# Sequence Edits at the Binder Interface of an MPN Domain

A phenylalanine on a loop, set between an alanine and an aspartate, is the most distinctive residue of this site. It belongs to an MPN domain-containing protein from Thermodesulfobacteriota; the sequence shown may be only one domain of it.

Target: MLKITRNIVDEMIRHGRAAAPLEACGYLAEKDGVVCKCIAMKNIDASPVHYSMDPAQQFAAIRSCRAEGLTIRAVYHSHPETGAYPSAEDIKLAFDPAVSYVIVSLAESTPCINSFTIRDHAVFSEKIEIIGSTANARCGGVLRP

Starting binder: MSKEKFDKIFDFLGKTLKQVKKEIEEEKKEGGEDSARVFKHFLMRFLFKMLDKLEKHVEKNSNSELVERVEKLKKKLKKMVRQ

Backbone model:
């Protein structure tokens, strides 16, 4: 299960929309089992259907997370015109079975976000729990009008 | 793809591979084995995408010298993924 705060979900969507029609990409970092930081990265492919990140920027991002006590939990990218499912290329190039691959689809007016783990070229769906809605933050009580 | 563009991409990929190896070893010392593994695997996407471009060029041109150069680099990358 991927636990993520609402503001980080919103950051991913904003990044995907700002980059459209090109793919956006980046990292999601967690602390105490909750994704709490979105690290927008430059898509050096500058493509609506592919993404790559510069190795020097990848080095810097991962080390910055370690310095802040954060752990890289997921890599994300956007699909401006296709659904939130990994492409054949995404599956082929998914080398770490321990991280999540998060895909933001902007193909429809309401963004669709899915999370996957990938191992031996097999794709497994992962549930997303969005935290930071007032209901979750107040599990012992719900504010009433 | 021109031969000049191929040589530039090939040289860049070779230099990047060397730098990636160095950075993985540094991450291992500072962040441990799991951090180094995650670090390595994210960087491999970039390297394998560049390799794919070179492979497609070689297949179109059937140049035996370029085939051997690409195959040697491919073996290095595959070895890194397994380690």

That phenylalanine is Phe95. In the starting model, the binder's His41, Met44, Phe48 and Val81 all lay against it. The binder is a small protein whose first two helices supplied most of the interface. Helix 1 ran beside the target's Phe59, Ile62, Arg63 and Arg66, while helix 2 crossed a mixed surface of strand and loop residues edged by the acidic Asp45, Glu89, Asp90 and Asp96.

All structures were modelled, and every gain, loss or neutral result below is a calculated estimate, not a measurement. Each mutant was built from the running best and replaced it only if predicted to be better.

## 1. E27I

Glu27, on binder helix 1, formed salt bridges with the target's Arg63 and Arg66. The edit put isoleucine there. Predicted affinity rose, and E27I was carried forward. Ile27 rested against the target's Ile62 and Arg66, while the neighbouring binder residue Glu23 gained a salt bridge with Arg66. A nonpolar side chain probably suited the spot beside Ile62.

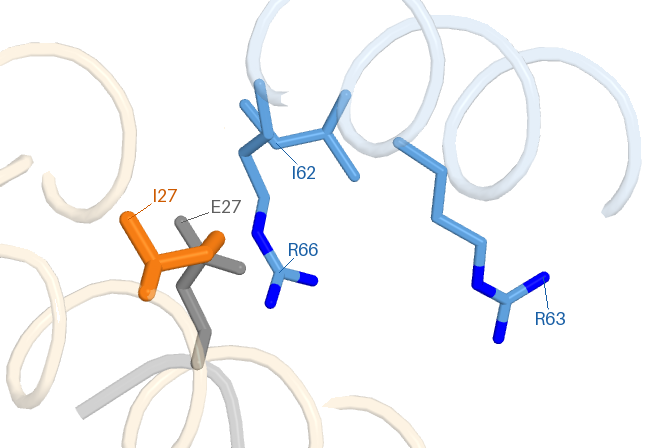
Close-up of E27I, with the old side chain in gray, the new one in orange and the target's Ile62, Arg63 and Arg66 in blue. Throughout, dashed lines are the polar contacts of just the one model drawn; only those that persist from model to model count as bonds in the text.

## 2. E23K and K49H

Binder Glu23, on helix 1, touched the target's Phe59 and Ile62 and paired with Arg63 and Arg66. Lys49, on helix 2, formed salt bridges with Asp45 and Glu89, hydrogen-bonded to Ser52 and the backbone of Tyr51, and lay against Leu93. With both edits, the mutant underperformed the running best in silico. Lys23 kept only Phe59; His49 hydrogen-bonded to Asp45, His50 and Glu89 but lost Tyr51 and Leu93. Placing a positive charge near two arginines may have hurt, though the edits were not separated.

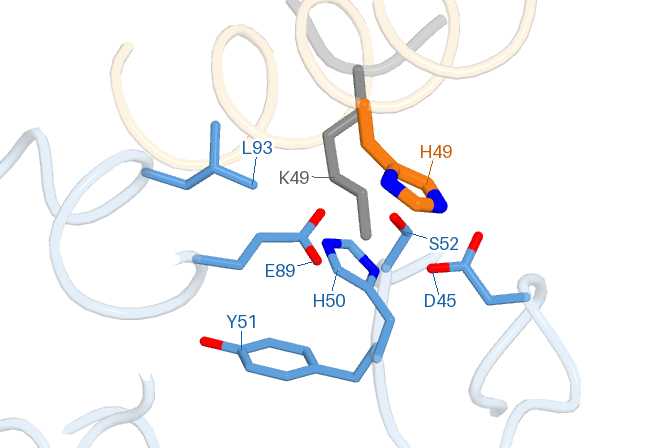
Close-up of K49H with the target's Asp45, His50, Tyr51, Ser52, Glu89 and Leu93.

## 3. E26Q and K49Y

Binder Glu26, on helix 1, had only marginal contact with the target's Arg66. Lys49 held the same acidic and backbone partners as before. This pair of edits was expected to hurt binding. Gln26 made no lasting contact, and Tyr49 kept only Asp45. The likelier weakness is that tyrosine brings no positive charge to Asp45 and Glu89, but E26Q may also have contributed.

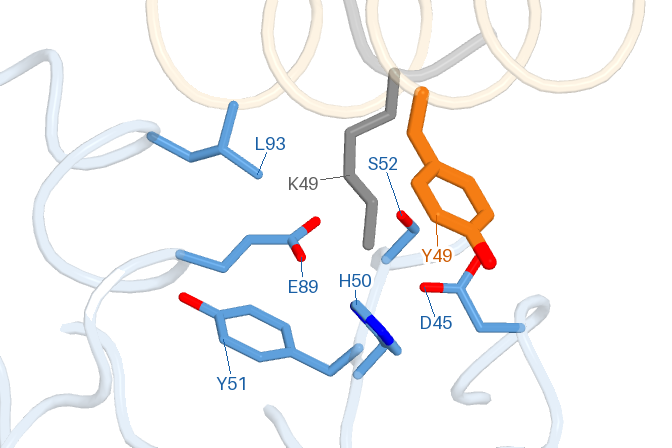
Close-up of K49Y with the target's Asp45, His50, Tyr51, Ser52, Glu89 and Leu93.

## 4. E23Y and R45K

Glu23 again faced the target's Phe59, Ile62, Arg63 and Arg66. On binder helix 2, Arg45 formed a salt bridge with Asp90, hydrogen-bonded to the backbone of Tyr51, and touched Tyr51, Leu93 and Phe95. Predicted affinity fell sharply against the running best. The model did not settle on a reliable placement, so the new contacts cannot be read and the cause stays open, especially as lysine keeps arginine's charge.

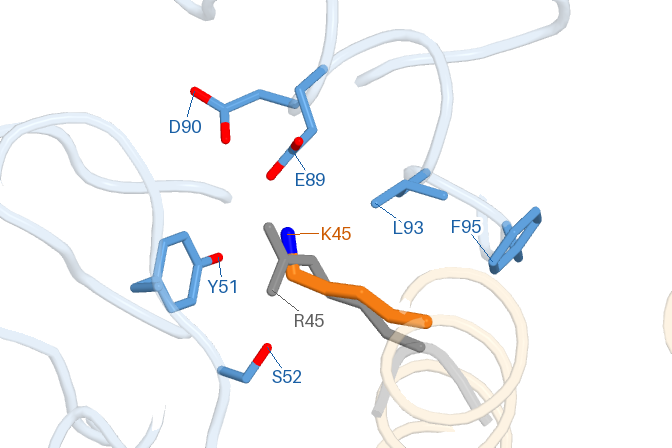
Close-up of R45K with the target's Tyr51, Ser52, Glu89, Asp90, Leu93 and Phe95.

## 5. Q19N

Gln19, on binder helix 1, lay against the target's Phe59. Asparagine has the same amide on a shorter side chain. The modelled interaction became weaker than in the running best. Asn19 kept no steady contact with the target, perhaps because it was too short to reach Phe59.

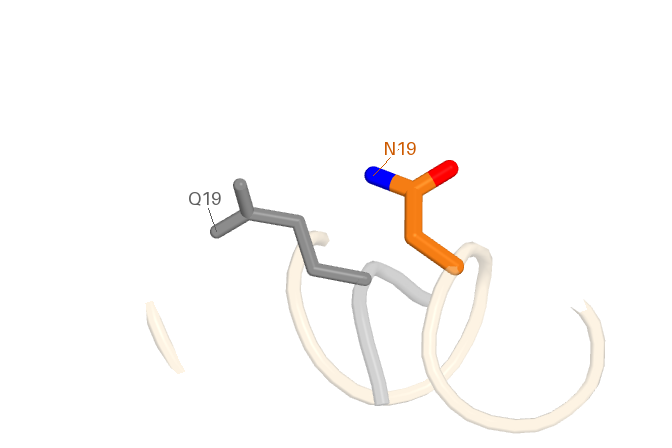
Close-up of Q19N, the old binder laid onto the new pose, with no target residue close enough to be drawn.

## 6. S35W and F46V

Both edits fell on binder helix 2. Ser35 hydrogen-bonded through its side chain to the backbone of the target's Ile72, and Phe46 sat against Ile44 and Pro55. In silico, the double mutant did worse than the running best. Trp35 turned to Ile62, Cys65 and Arg66, losing the hydrogen bond, while Val46 touched Ser52 instead of its former partners. Tryptophan's bulk and valine's smaller surface could each have cost something; the pair does not say which mattered.

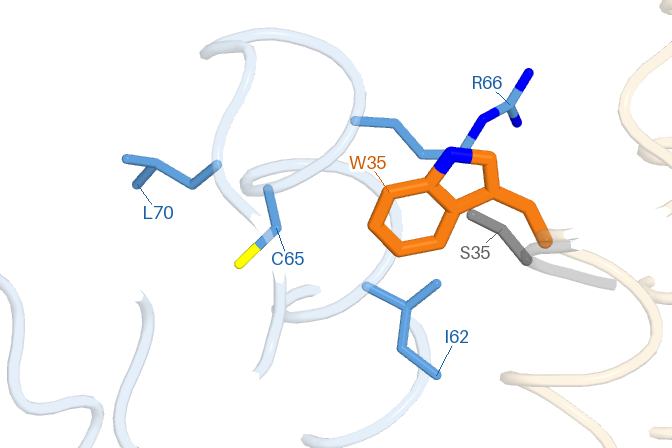
Close-up of S35W, the old binder laid onto the new pose, with the target's Ile62, Cys65, Arg66 and Leu70.

## 7. E30Q

Glu30, near the end of binder helix 1, formed a salt bridge with the target's Arg66. Glutamine is nearly the same size but uncharged. The edit was expected to hurt. Gln30 still touched Arg66 and hydrogen-bonded to it, so the missing negative charge is the probable reason.

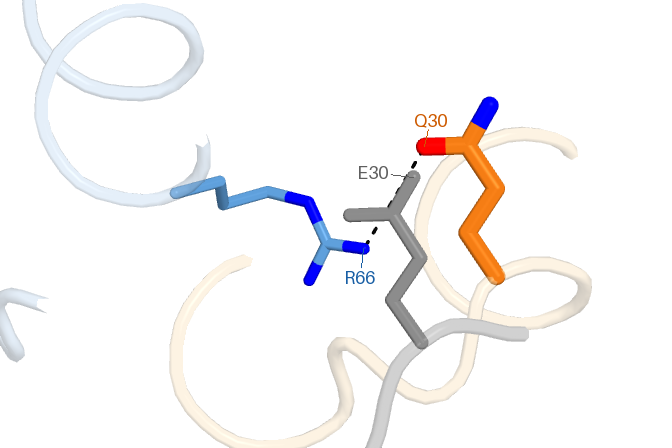
Close-up of E30Q with the target's Arg66.

## 8. F42H

Phe42, midway along binder helix 2, was buried against the target's Met53, Val75 and Tyr101. Histidine replaced it with a smaller, more polar ring. The mutant fell behind the running best in predicted affinity. His42 kept Val75, reached Tyr27 and hydrogen-bonded to Asp96, but lost Met53 and Tyr101. The new polar contact probably did not repay the lost nonpolar ones.

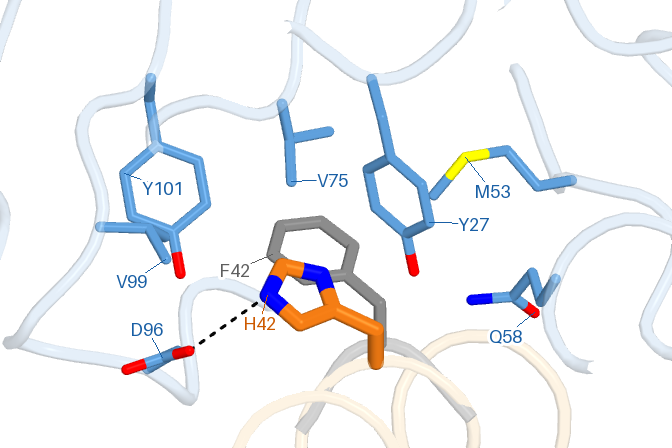
Close-up of F42H with the target's Tyr27, Met53, Gln58, Val75, Asp96, Val99 and Tyr101.

## 9. S35A

Here Ser35 changed alone, and its side-chain hydrogen bond to the backbone of the target's Ile72 was again at stake. Alanine is serine without the hydroxyl. The modelled interaction became far weaker. Ala35 had only slight contact with Ile62. Losing the hydroxyl, and with it the hydrogen bond, is the simplest explanation.

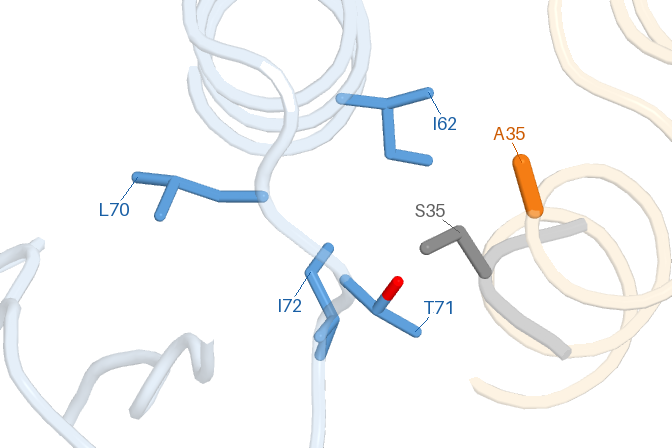
Close-up of S35A with the target's Ile62, Leu70, Thr71 and Ile72.

## 10. I27P and K49V

Ile27 on binder helix 1 touched the target's Ile62 and Arg66, while Lys49 on helix 2 served Asp45, Glu89, Ser52, Leu93 and the backbone of Tyr51. Together the edits were predicted to be strongly damaging. Pro27 made no steady contact, and Val49 retained only Leu93. Valine cannot offer charge to the acidic residues, and proline tends to disturb helices; the two effects cannot be divided.

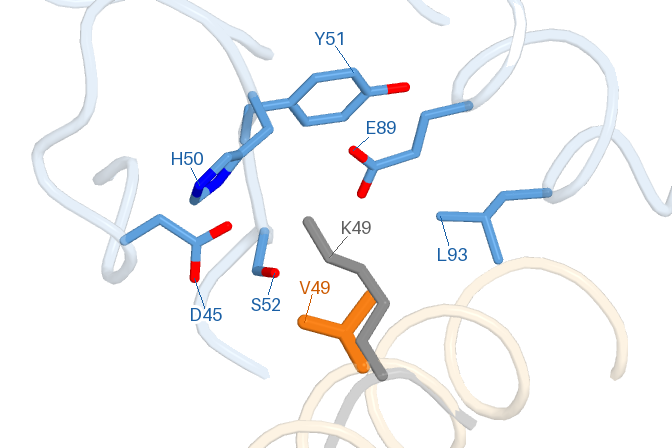
Close-up of K49V with the target's Asp45, His50, Tyr51, Ser52, Glu89 and Leu93.

## 11. R37Y and R45H

On binder helix 2, Arg37 paired with the target's Asp96, and Arg45 paired with Asp90 while also holding the backbone of Tyr51. The mutant underperformed the running best by a wide margin in silico. Tyr37 only grazed Asp96 and Pro97; His45 still touched Tyr51 and Leu93 but lost the salt bridge and hydrogen bond. Arg45's missing charge opposite Asp90 is a plausible contributor, though R37Y was never tested alone.

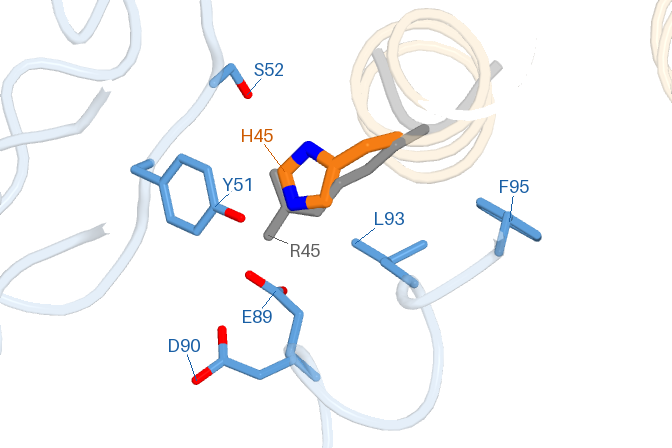
Close-up of R45H with the target's Tyr51, Ser52, Glu89, Asp90, Leu93 and Phe95.

## 12. D34E and R37M

Asp34, at the start of binder helix 2, only brushed the target's Thr71. Arg37 again made its salt bridge with Asp96. Predicted affinity was essentially unchanged, so the running best stayed in place. Glu34 was as marginal as Asp34, and Met37 had little contact with Asp96. His41 gained a hydrogen bond to Asp96, which may have offset the lost salt bridge.

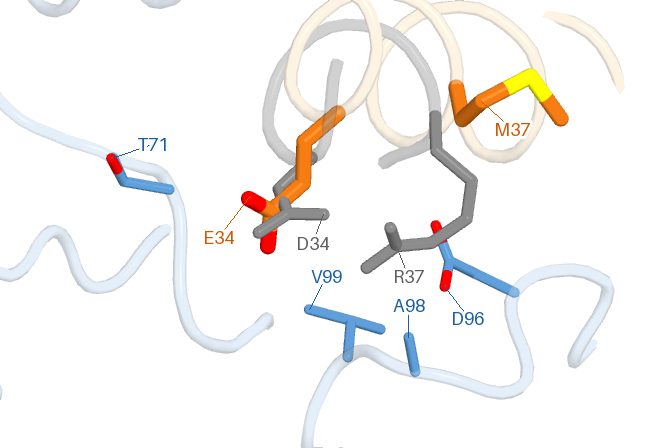
Close-up of R37M and D34E with the target's Thr71, Asp96, Ala98 and Val99.

## 13. E26P and R45Q

Glu26 sat at the margin near the target's Arg66, and Arg45 held Asp90, Tyr51, Leu93 and Phe95. This combination was predicted to bind less well than the running best. Pro26 remained marginal, while Gln45 kept Phe95 but lost the rest. Glutamine's lack of charge beside Asp90 offers one likely reason; proline's effect on the helix could be another.

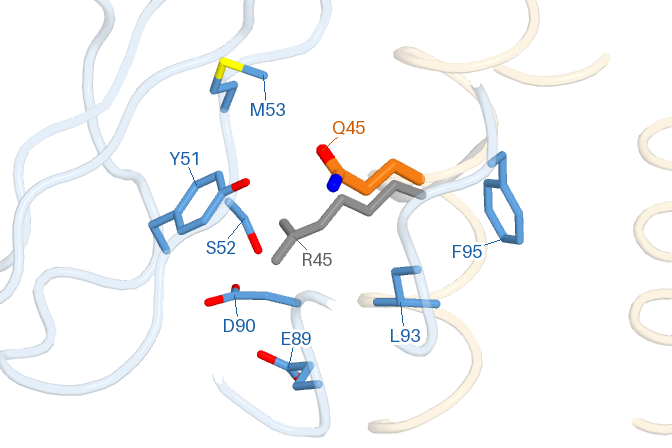
Close-up of R45Q with the target's Tyr51, Ser52, Met53, Glu89, Asp90, Leu93 and Phe95.

## 14. Q19M

Gln19 returned as the edited position, still against the target's Phe59. Methionine is similar in length but nonpolar. The edit was expected to weaken binding. Met19 nevertheless stayed against Phe59, so the contacts at this position do not explain the loss.

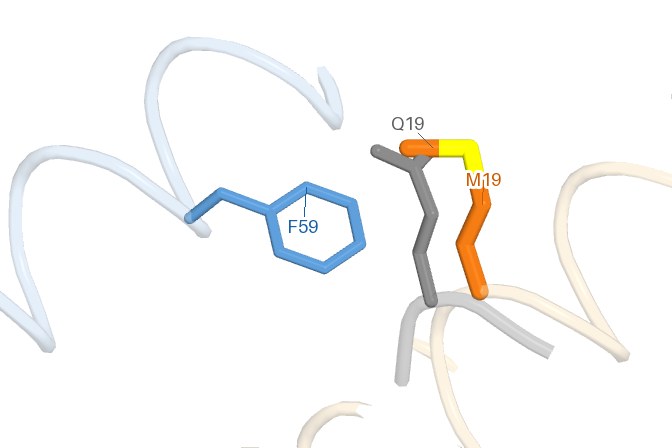
Close-up of Q19M with the target's Phe59.

## 15. E23T and S35T

Glu23 touched the target's Phe59 and Ile62 and paired with Arg63 and Arg66; Ser35 hydrogen-bonded to the backbone of Ile72. Threonine replaced both. The mutant far outperformed the running best in silico, and both edits were carried forward. Thr23 kept only Phe59. Thr35 preserved the hydrogen bond and also lay against Ile72, while Arg37 reached Ala98 and Val99. Threonine's extra methyl probably helped at position 35, but the gain belongs to the pair.

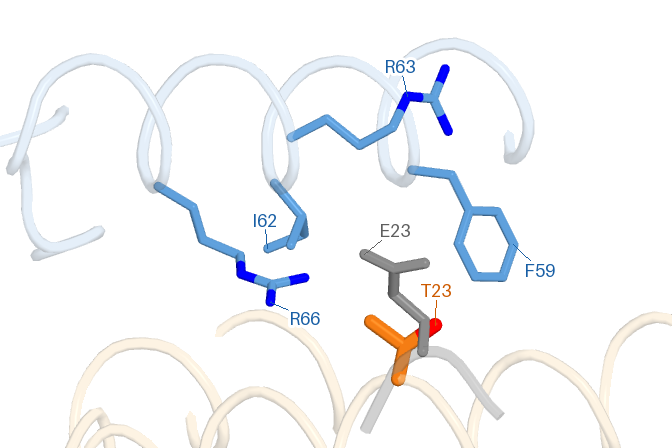
Close-up of E23T with the target's Phe59, Ile62, Arg63 and Arg66.

## 16. E26L

In the new running best, binder Glu26 formed a full salt bridge with the target's Arg66. Leucine replaced it, alone. A large drop in predicted affinity followed. The binder shifted in the model: Leu26 found no steady partner, Glu30 lost its own salt bridge with Arg66, and Ile27 left Ile62. A nonpolar side chain cannot answer arginine's charge, which is the likely root of the loss.

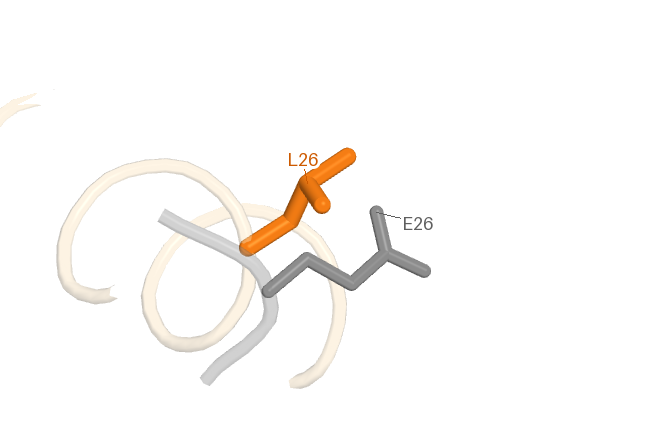
Close-up of E26L, the old binder laid onto the new pose, with no target residue close enough to be drawn.

## 17. D34L and H41Q

Asp34 had slight contact with the target's Thr71 and Ile72. His41, further along binder helix 2, touched Ala94, Phe95, Asp96 and Val99 and hydrogen-bonded to Tyr101. The modelled interaction grew stronger, and both edits joined the running best. Leu34 settled against Thr71 and Arg73. Gln41 gave up Tyr101, but its side chain hydrogen-bonded to the backbone of Leu93, Phe95 and Asp96. A polar amide seems well suited to that loop, though D34L may share the credit.

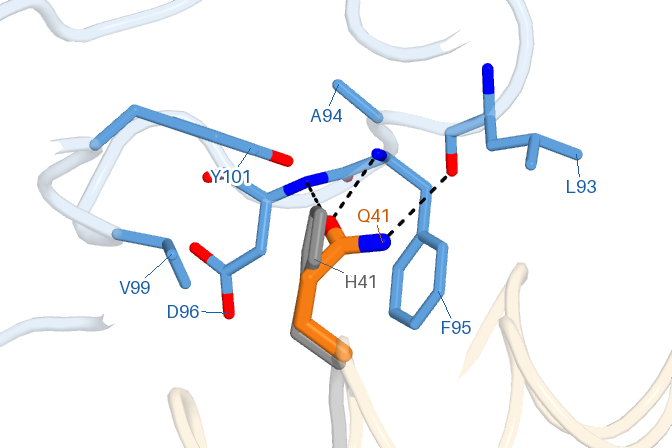
Close-up of H41Q with the target's Leu93, Ala94, Phe95, Asp96, Val99 and Tyr101.

## 18. F39L and F42Y

Phe39 on binder helix 2 lay against the target's Phe59 and Ile62. Phe42 touched Tyr51, Met53, Val75, Val99 and Tyr101, and its backbone hydrogen-bonded to Gln58. Predicted affinity fell by a large amount. Leu39 exchanged Phe59 for Tyr27 and Ile72; Tyr42 kept most of its contacts but lost Val99. Losing an aromatic ring beside Phe59 may have mattered, as may the added hydroxyl at 42.

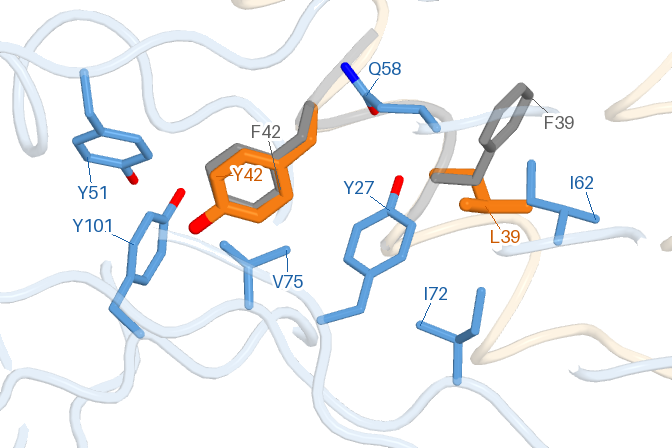
Close-up of F42Y and F39L with the target's Tyr27, Tyr51, Gln58, Ile62, Ile72, Val75 and Tyr101.

## The final design

The overall best was the mutant that added D34L and H41Q. It carries E23T, E27I, D34L, S35T and H41Q, and its predicted affinity is far better than the starting binder's.

Final binder: MSKEKFDKIFDFLGKTLKQVKKTIEEIKKEGGELTARVFKQFLMRFLFKMLDKLEKHVEKNSNSELVERVEKLKKKLKKMVRQ

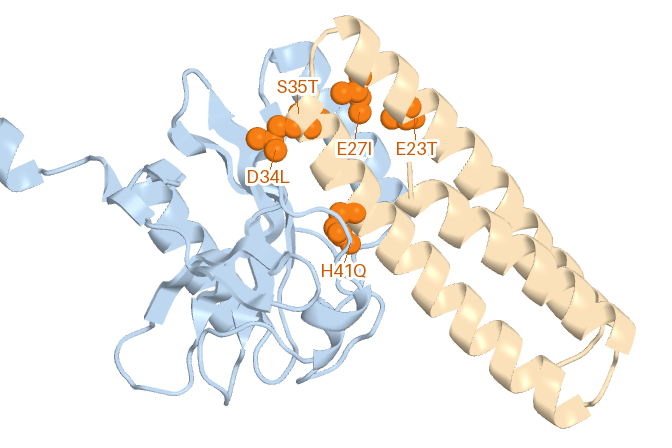
The whole final complex, target pale blue and binder pale orange, with the side chains that differ from the start as orange spheres.

## What this target wants from a binder

The predictions favor a binder whose helix 2 carries most of the interface. Toward the target's acidic edge, they favor arginine at 45 and lysine at 49. Every substitute tried there came with a predicted loss, but always alongside another edit.

Position 35 wants a small side chain with a hydroxyl for the backbone of Ile72: removing it alone was costly, while threonine did well in a pair. Phenylalanine is favored at 42, where histidine alone was worse. Glutamine at 41 and leucine at 34 look favorable together. Position 37 appears more tolerant, since methionine there, paired with D34E, changed little.

On helix 1, the predictions favor glutamate at 26 and 30 to face Arg66, isoleucine at 27 beside Ile62, and glutamine at 19. Glu23 seems dispensable in the company of S35T.

The predictions advise against uncharged side chains at 45 and 49, nonpolar ones at 26, and alanine at 35. Proline in helix 1 is also suspect, though it was never tested alone.